The starting design is an antibody Fv modelled against a staphylococcal nuclease-like domain from Bacteroidota. Every complex here is a computer model, and every binding outcome is a prediction drawn from those models, not a measurement.

Target: MNKAYKYFFILLVSVIVAYYNSGKDEAELSGFMPVARIVDGDTFWAEDGSKKGVKIRLIGVDAPETRNGNNKKIGFYGQEAKAYLTDLLANQEVRLEYGVDSLDRYGRVLAYVYLSDGTFVNEELIKNGFARVLSIPPNIKYADDFVSYEREARESNLGLWQRESE

Starting design: VH: QVQLVQSGAEVRKPGASVKVSCKASGDTFSSYAYSWVRQAPGQGLEWMGSIAPYNDYKAYAQKFQGRVTITADESTSTAYMELSSLRSEDTAIYYCAREADELYGLESWGKGTLVTVSS VL: DIQMTQSPSTLSASIGDRVTITCRASEGFSYALAWYQQKPGKAPKLLIYKADELESGAPSRFSGSGSGTDFTLTISSLQPDDFATYYCQQDSHSPFTFGGGTKLEIK

Backbone model:
């Protein structure tokens, strides 16, 4: 077998593999969206290329209310939860894992949210006591983990759980 | 607190349609969701559907899919529910109700609109 | 659809009694549940949201509990104003179904 023919084939395969991997990396990077602004402790806007952007509701979590509207009291720890999410998402891009039901009754996008470093945003809120677990079928993929982390946060009196012993 | 003012009582024959209005006052209309709930005489509450005016997002109970149309007019802060192909079983009080945010329940209710379907 | 079963359908009680009404769901939805009070000829009125949060202006003798599929509404000491029909509603996803109601009557 001619050596030149063998090296040409090896080179051709190498170029195909590099092209495939390059395209794969671009697809992964294009799945990230810049964070625009924070609405409250479980809701934010991201830039999806549209004029309005997309309003994202974090699946599996329920942060305390930040405003006293509609005769509801402001929830204890609501401003702290909003501040935490703001800091966590500051200058970040996010990747979405959509729920089985991908929209709620308000037409907000229901998602599990990840930072580029792999940080699981929904989970961080629970672990640190900034949100209660909210397990709504069919969007229950991580419900067991979230329940365990909430129990630990509650037992350690973290965040919003500081006042439970009353 | 918001006031939800509904249109007056209606009488219809079977096969007709009815459109009920619900005007919200004193609030930012598009910041909320509006639900329609009916109650037949001596019966319980039945959720029919909802609209979020923010993005015109609608949801309907399967039972009413194809017969109910829920709309909103932001310029007049008014939600509407239209029920078509009326039957005698549709005789009920039709309530509009509003929620401020998810999980916070239907915090404000209109007084209801009686719709009577009779031959 | 999530079916909501209330019990009892009718409850007779005296002023001062502790009253408990239950609501059971065919599927679990955490604490996404509301309780309403309705008096004859009136629209329903929200009492409890998120299973255990008291609506502003509701009397403190009302309380709620539960998560998942089993929920309770409790009136600690029944007052004359409390004779009404009570409904639960799952608040998790469409259709947002109500329980069949519990009529609370004076004994």
């Amino acid at each position: 077998m001619n050596k030149a023919y063998k090296y040409f084939f090896i080179l051709l395969v190498s170029v195909i593999v590099a092209y495939y991997n390059s395209g794969k990396d671009e697809a992964e990077l294009s799945g990230f969206m810049p964070v625009a602004r924070i609405v409250d402790g479980d809701t934010f806007w991201a830039e999806d290329g549209s004029k309005k952007g997309v309003k994202i509701r974090l699946i599996g979590v329920d942060a305390p209310e930040t405003r006293n509207g509609n005769n509801k009291k402001i929830g204890f720890y609501g401003q702290e939860a909003k501040a935490y999410l703001t800091d966590l998402l500051a200058n970040q891009e996010v990747r979405l894992e959509y729920g089985v039901d991908s929209l709620d009754r308000y037409g907000r996008v229901l998602a599990y949210v990840y930072l580029s470093d792999g940080t699981f945003v929904n989970e961080e809120l629970i672990k640190n006591g900034f949100a209660r677990v909210l397990s709504i079928p069919p969007n229950i993929k991580y419900a067991d983990d979230f329940v365990s982390y909430e129990r630990e946060a509650r037992e350690s009196n973290l965040g919003l759980w500081q006042r439970e012993s009353e | 607190q918001v006031q939800l003012v509904q249109s007056g009582a209606e009488v219809r024959k079977p096969g007709a349609s009815v459109k009920v209005s619900c005007k919200a006052s004193g609030d930012t209309f598009s910041s909320y969701a509006y639900s329609w709930v009916r109650q037949a005489p001596g019966q319980g509450l039945e959720w029919m559907g909802s609209i979020a005016p923010y993005n015109d997002y609608k949801a309907y109970a399967q039972k009413f899919q194809g017969r109910v149309t829920i709309t909103a007019d932001e310029s007049t802060s008014t939600a509407y529910m239209e029920l078509s192909s009326l039957r005698s079983e549709d005789t009920a009080i039709y309530y509009c109700a509003r929620e401020a945010d998810e999980l916070y329940g239907l915090e404000s209710w209109g007084k209801g609109t009686l719709v009577t379907v009779s031959s | 659809d999530i079916q909501m079963t209330q019990s009892p359908s009718t409850l007779s009680a005296s002023i001062g009694d502790r009253v408990t009404i239950t609501c059971r769901a065919s599927e679990g939805f955490s604490y996404a549940l509301a309780w309403y009070q309705q008096k004859p000829g009136k629209a329903p009125k929200l009492l409890i949201y998120k299973a255990d949060e008291l609506e502003s202006g509701a009397p403190s003798r009302f309380s709620g509990s539960g998560s998942g599929t089993d929920f309770t509404l409790t009136i600690s000491s029944l007052q004359p104003d409390d004779f009404a029909t009570y409904y639960c509603q799952q608040d998790s996803h469409s259709p947002f179904t109500f329980g069949g109601g519990t009529k609370l009557e004076i004994k």

Numbering runs sequentially along each chain, without an antibody scheme. Heavy-chain CDR-H2 lies against the target loop from Arg105 to Gly107, while CDR-H3 reaches target Arg57, Arg108 and Lys72. The light chain meets target Asp62, Asn71 to Lys72, Arg105 and the stretch from Arg132 to Pro137. Each mutant is compared with the template, the best design so far.

What happens when heavy-chain Glu107 goes to Asp and light-chain His93 to Val?

Prediction: The modelled interface improves, and this mutant becomes the template. The shorter Asp keeps the salt bridge to target Lys72 but leaves Asn70. Val gives up a hydrogen bond to the backbone of target Pro137. These contacts do not explain the gain.

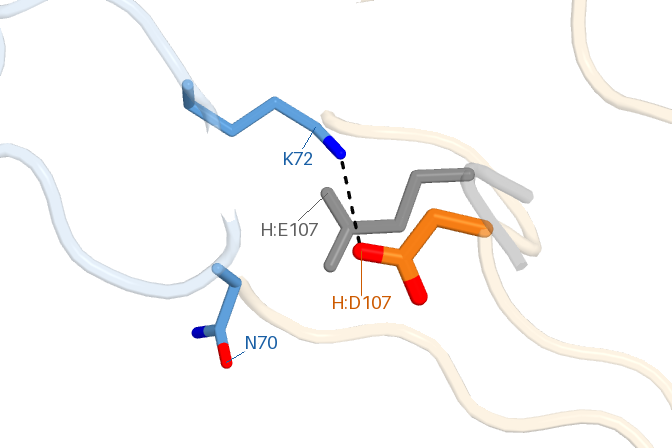
Heavy-chain Glu107 to Asp near target Asn70 and Lys72, with the old side chain gray, the new one orange and target residues blue. Dashes in these pictures mark polar contacts in a single prediction; a bond that most other predictions lack is treated as absent in the text.

How does heavy-chain Tyr57 to Leu fare alongside heavy-chain Leu103 to Trp?

Prediction: The pair is expected to hurt badly. Tyr57 spans target Leu103, Arg105 and Gly107, whereas Leu reaches only Arg105. Trp keeps target Leu134 and trades Asp62 for Arg57 and Ile136. Either lost coverage of the loop or the bulky indole could be responsible.

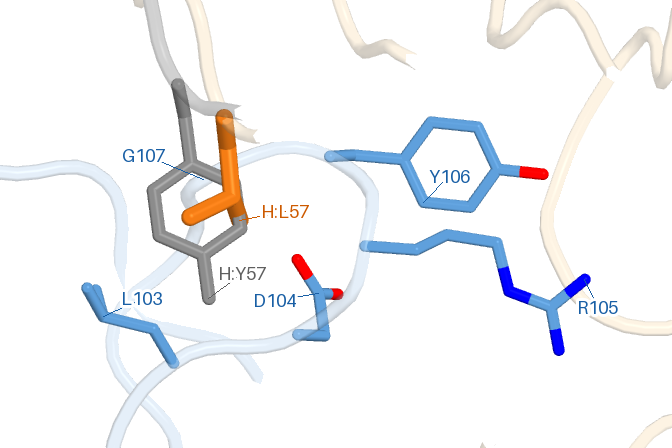
Heavy-chain Tyr57 to Leu beside target Leu103 through Gly107.

What about heavy-chain Arg98 to Lys with light-chain Ser30 to Asp?

Prediction: The modelled interface deteriorates. Lys keeps the charge but loses arginine's hydrogen bond to target Asn70. Asp preserves the bond to the backbone of target Ser135, although a charge beside the nonpolar Leu134 may be unwelcome.

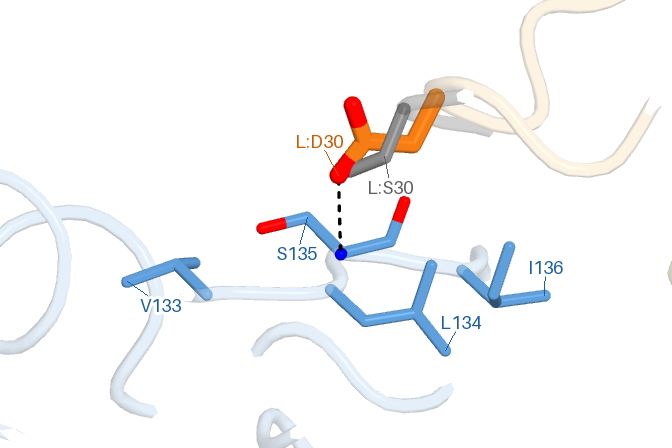
Light-chain Ser30 to Asp beside target Val133 through Ile136.

What if heavy-chain Glu102 and Tyr104 both become Asn?

Prediction: This is expected to hurt severely. Glu102 forms salt bridges with target Arg57 and Arg108, which a short, neutral amide cannot replace. Asn104 stays against target Lys72 but loses Glu65. The missing salt bridges are the likeliest cause, though neither replacement is tested alone.

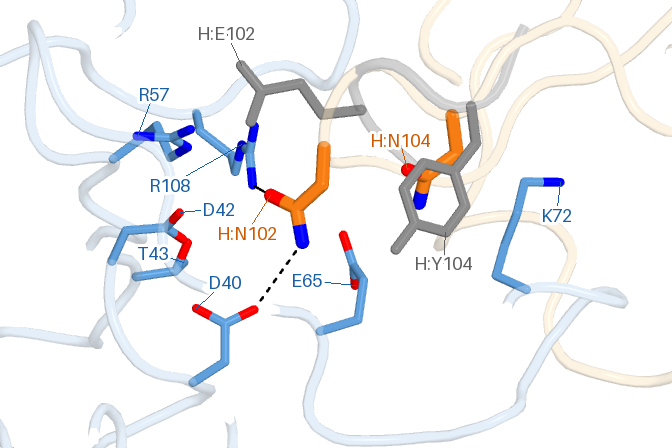
Heavy-chain Glu102 to Asn and Tyr104 to Asn among target Arg57, Glu65, Lys72 and Arg108.

What follows from heavy-chain Tyr54 to Ala and light-chain Phe29 to Ile?

Prediction: The modelled interface deteriorates sharply. Both rings only graze the target, and Ala54 even gains a backbone hydrogen bond to target Lys52. However, heavy-chain Asn55 and light-chain Ser30 lose their bonds to target Gly107 and Ser135, so the rings may help position their neighbours.

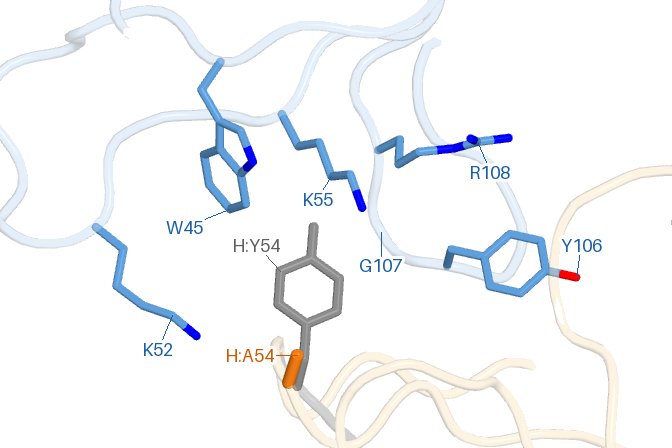
Heavy-chain Tyr54 to Ala near target Trp45, Lys52, Lys55 and Tyr106.

And heavy-chain Tyr54 to Phe, paired with light-chain Ser30 to Gly?

Prediction: These are expected to hurt greatly, even though Phe settles against target Trp45 and Lys52. Gly loses serine's contact with target Leu134 and its hydrogen bond to Ser135, and may loosen CDR-L1. The loss of the tyrosine hydroxyl could also matter.

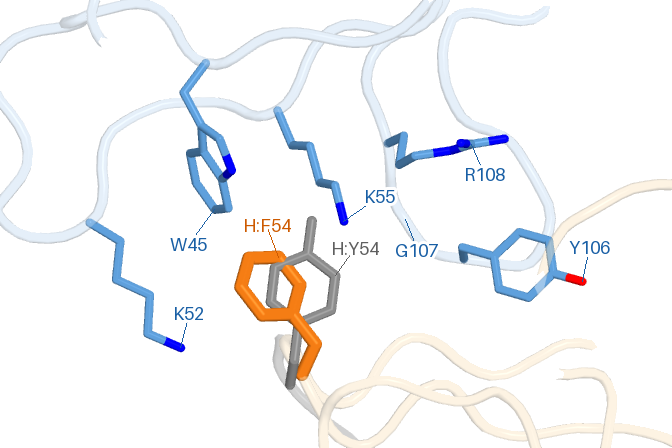
Heavy-chain Tyr54 to Phe near target Trp45, Lys52, Lys55 and Tyr106.

What do heavy-chain Ser50 to Arg and Tyr104 to Leu do?

Prediction: The modelled interface holds about level, and the template stays. Arg50 hydrogen-bonds to the backbone of target Arg105 but brings two positive charges together. Leu largely withdraws from target Glu65 and Lys72. Gains and losses may cancel, or the ring at 104 may be dispensable.

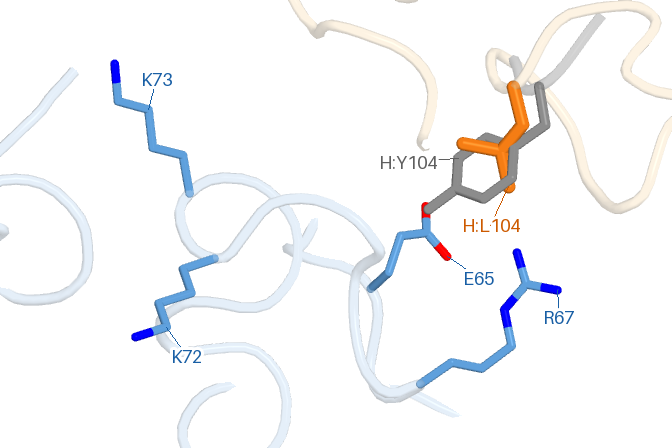
Heavy-chain Tyr104 to Leu near target Glu65, Arg67 and Lys72.

What comes of heavy-chain Ala52 to Val and Ala100 to Tyr?

Prediction: The pair is expected to help and is carried forward. Val rests against target Tyr106, as Ala does. Ala100 touches only target Asn70, whereas Tyr lies against Gly69 and Lys72 and hydrogen-bonds to the Gly69 backbone. A long, flat side chain with a polar tip plausibly suits this loop, though Val may contribute.

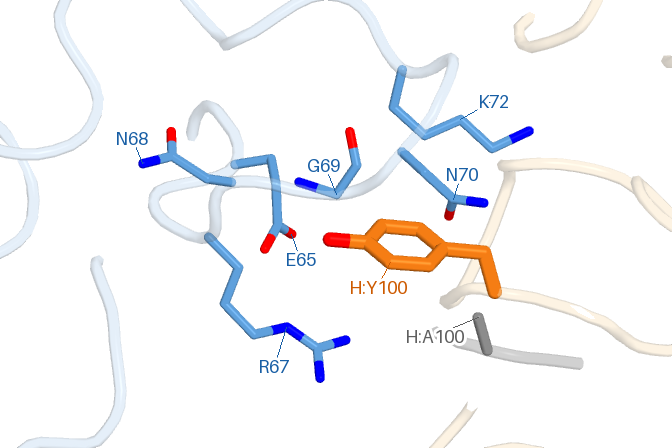
Heavy-chain Ala100 to Tyr beside target Glu65, Gly69, Asn70 and Lys72.

How do heavy-chain Tyr57 to Phe, heavy-chain Glu102 to Pro and light-chain Glu53 to Asn fare?

Prediction: The modelled interface deteriorates. Phe still covers target Arg105 to Gly107, and light-chain position 53 makes no lasting contact either way. Pro touches target Tyr106 but forfeits the salt bridges to Arg57 and Arg108, making it the main suspect.

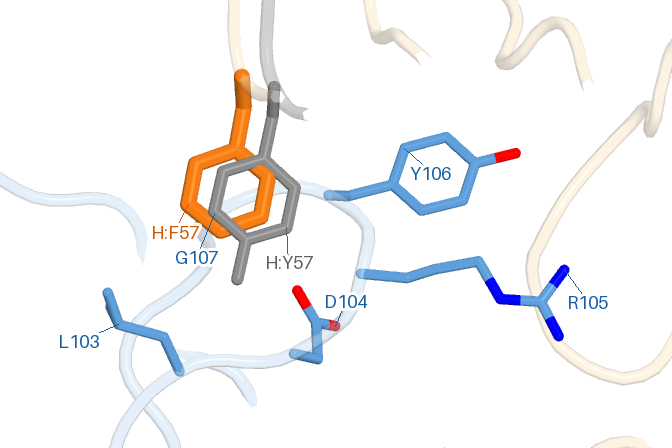
Heavy-chain Tyr57 to Phe beside target Leu103 through Gly107.

What about heavy-chain Asp56 to Gly with light-chain Ser92 to Gly and Phe96 to Leu?

Prediction: The modelled interface improves, giving a new template. Heavy-chain position 56 stays clear of the target, Gly92 eases away from target Ile136, and Leu96 keeps contact with target Arg105. Heavy-chain Ala59 and light-chain Ser94 now also meet Arg105, so smaller side chains may let the chains close around it.

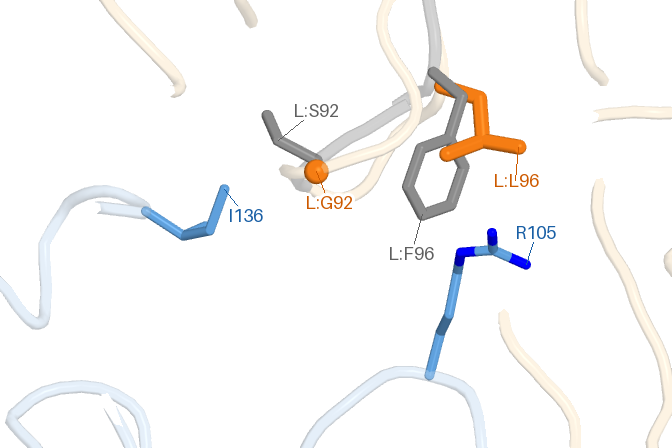
Light-chain Ser92 to Gly and Phe96 to Leu near target Arg105 and Ile136.

What happens with heavy-chain Tyr32 to Phe and light-chain Tyr49 to Phe?

Prediction: Little difference is expected, so the template is kept. Tyr32 only brushes target Arg67 and Asn70, and Tyr49 only brushes target Lys72. The Phe rings touch even less, and the hydroxyls appear to add little.

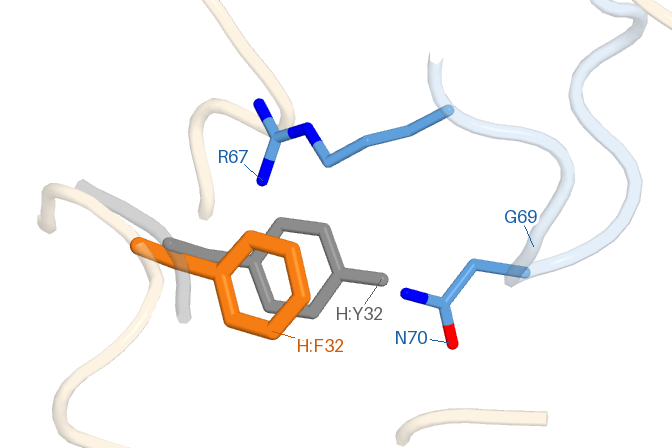
Heavy-chain Tyr32 to Phe near target Arg67, Gly69 and Asn70.

What if light-chain Tyr49 and Gly92 both become His?

Prediction: This is expected to hurt. His49 remains at the fringe of target Lys72, while His92 adds contact with target Ile136. Heavy-chain Glu102 now sits near the like charge of target Asp42, but the contacts offer no firm explanation.

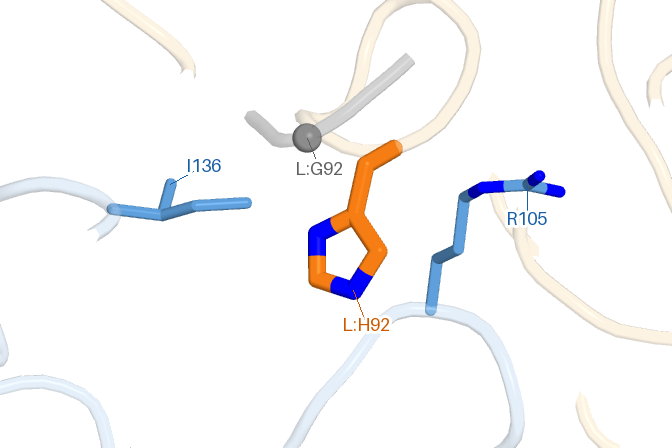
Light-chain Gly92 to His near target Arg105 and Ile136.

How does heavy-chain Glu102 to Pro fare with light-chain Leu96 to Phe?

Prediction: The modelled interface deteriorates. Pro again removes the salt bridges to target Arg57 and Arg108. Phe still touches target Arg105, but heavy-chain Ala59 and light-chain Ser94 lose it, consistent with the larger ring crowding that site.

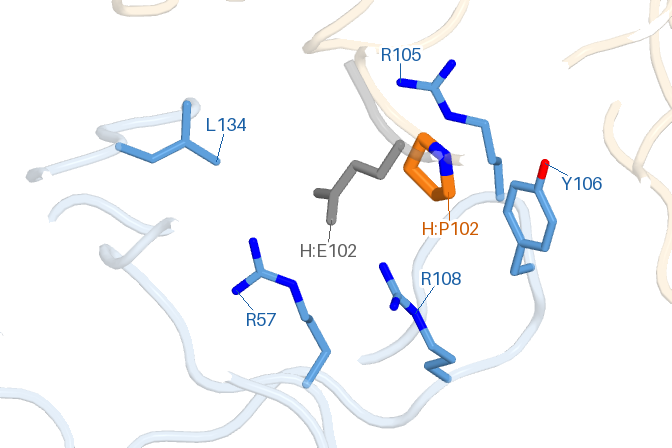
Heavy-chain Glu102 to Pro among target Arg57, Tyr106 and Arg108.

What follows from heavy-chain Tyr100 to Ala, heavy-chain Leu103 to Phe and light-chain Phe29 to Ile?

Prediction: The combination is expected to hurt. Ala keeps a backbone hydrogen bond to target Arg67 but sheds tyrosine's contacts with Glu65, Gly69 and Lys72, a plausible cause. Phe103 keeps target Leu134 and adds Asp62, while Ile29 stays peripheral.

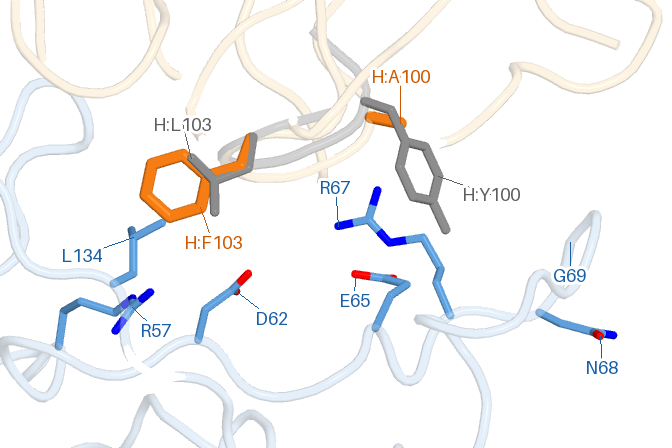
Heavy-chain Tyr100 to Ala and Leu103 to Phe near target Asp62, Glu65, Arg67, Gly69 and Leu134.

What do heavy-chain Arg98 to Tyr and Tyr100 to Arg do?

Prediction: No real change is expected, and the template stands. Position 98 only skims target Asn70 either way. Arg100 lies along target Asn70 to Lys72 and hydrogen-bonds to the Asn71 backbone, suggesting that another long, polar side chain can serve here. Target Lys72 switches its salt bridge from light-chain Glu55 to heavy-chain Asp101.

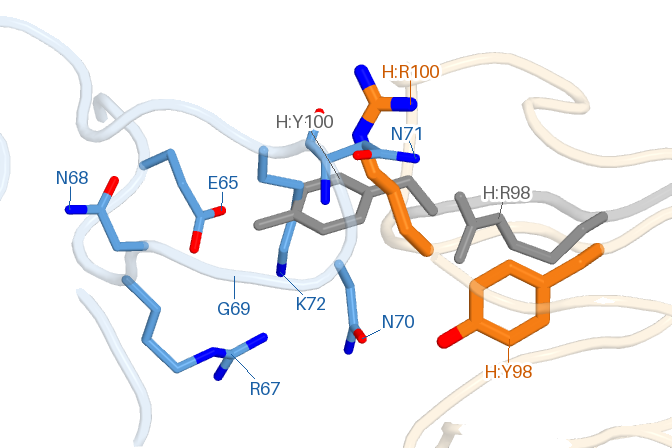
Heavy-chain Tyr100 to Arg and Arg98 to Tyr beside target Glu65 and Arg67 through Lys72.

What comes of light-chain Tyr31 to Val and Ser94 to Tyr?

Prediction: The modelled interface deteriorates markedly, and the antibody shifts on the target. Tyr31 hydrogen-bonds to target Asp62 and lies against Arg132 and Leu134, whereas Val holds none of these. Tyr94 touches target Arg105, but heavy-chain Ala59 and light-chain Leu96 lose it. A lost anchor, crowding or both could explain the shift.

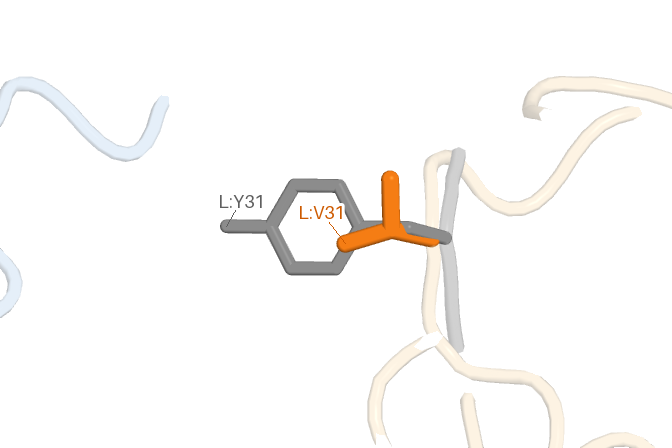
Light-chain Tyr31 to Val, with the old binder laid onto the new pose and no target residue close enough to draw.

The best design overall is the template formed by the Asp56, Ser92 and Phe96 replacements. It carries heavy-chain Val52, Gly56, Tyr100 and Asp107 and light-chain Gly92, Val93 and Leu96. It is predicted to be far better than the start, with a confidently modelled interface.

Final design: VH: QVQLVQSGAEVRKPGASVKVSCKASGDTFSSYAYSWVRQAPGQGLEWMGSIVPYNGYKAYAQKFQGRVTITADESTSTAYMELSSLRSEDTAIYYCAREYDELYGLDSWGKGTLVTVSS VL: DIQMTQSPSTLSASIGDRVTITCRASEGFSYALAWYQQKPGKAPKLLIYKADELESGAPSRFSGSGSGTDFTLTISSLQPDDFATYYCQQDGVSPLTFGGGTKLEIK

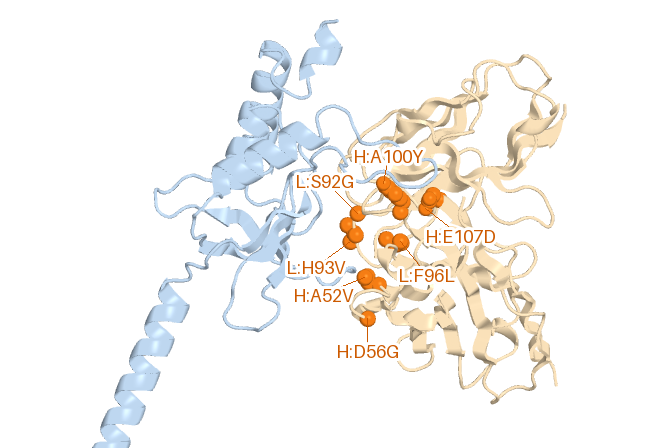
The final complex, with the target pale blue, the binder pale orange and side chains that differ from the start as orange spheres.

Because replacements always come in groups, preferences at single positions are inferences. The predictions favor an acid at heavy-chain 102 for target Arg57 and Arg108, and a long, hydrogen-bonding side chain at heavy-chain 100 for the loop from Glu65 to Lys72. They favor tyrosine at light-chain 31, whose hydroxyl serves target Asp62 while its ring meets Arg132 and Leu134. Around target Arg105 and Tyr106, the best model uses an aromatic ring at heavy-chain 57, an acid at heavy-chain 99 and modest side chains at light-chain 94 and 96.

The predictions argue against removing the charge at heavy-chain 102, shrinking heavy-chain 100 or light-chain 31, and putting large rings at heavy-chain 103 or light-chain 92, 94 and 96. Heavy-chain Tyr54 and light-chain Phe29 and Ser30 also look best left alone, since every mutant that alters them is predicted to fare worse.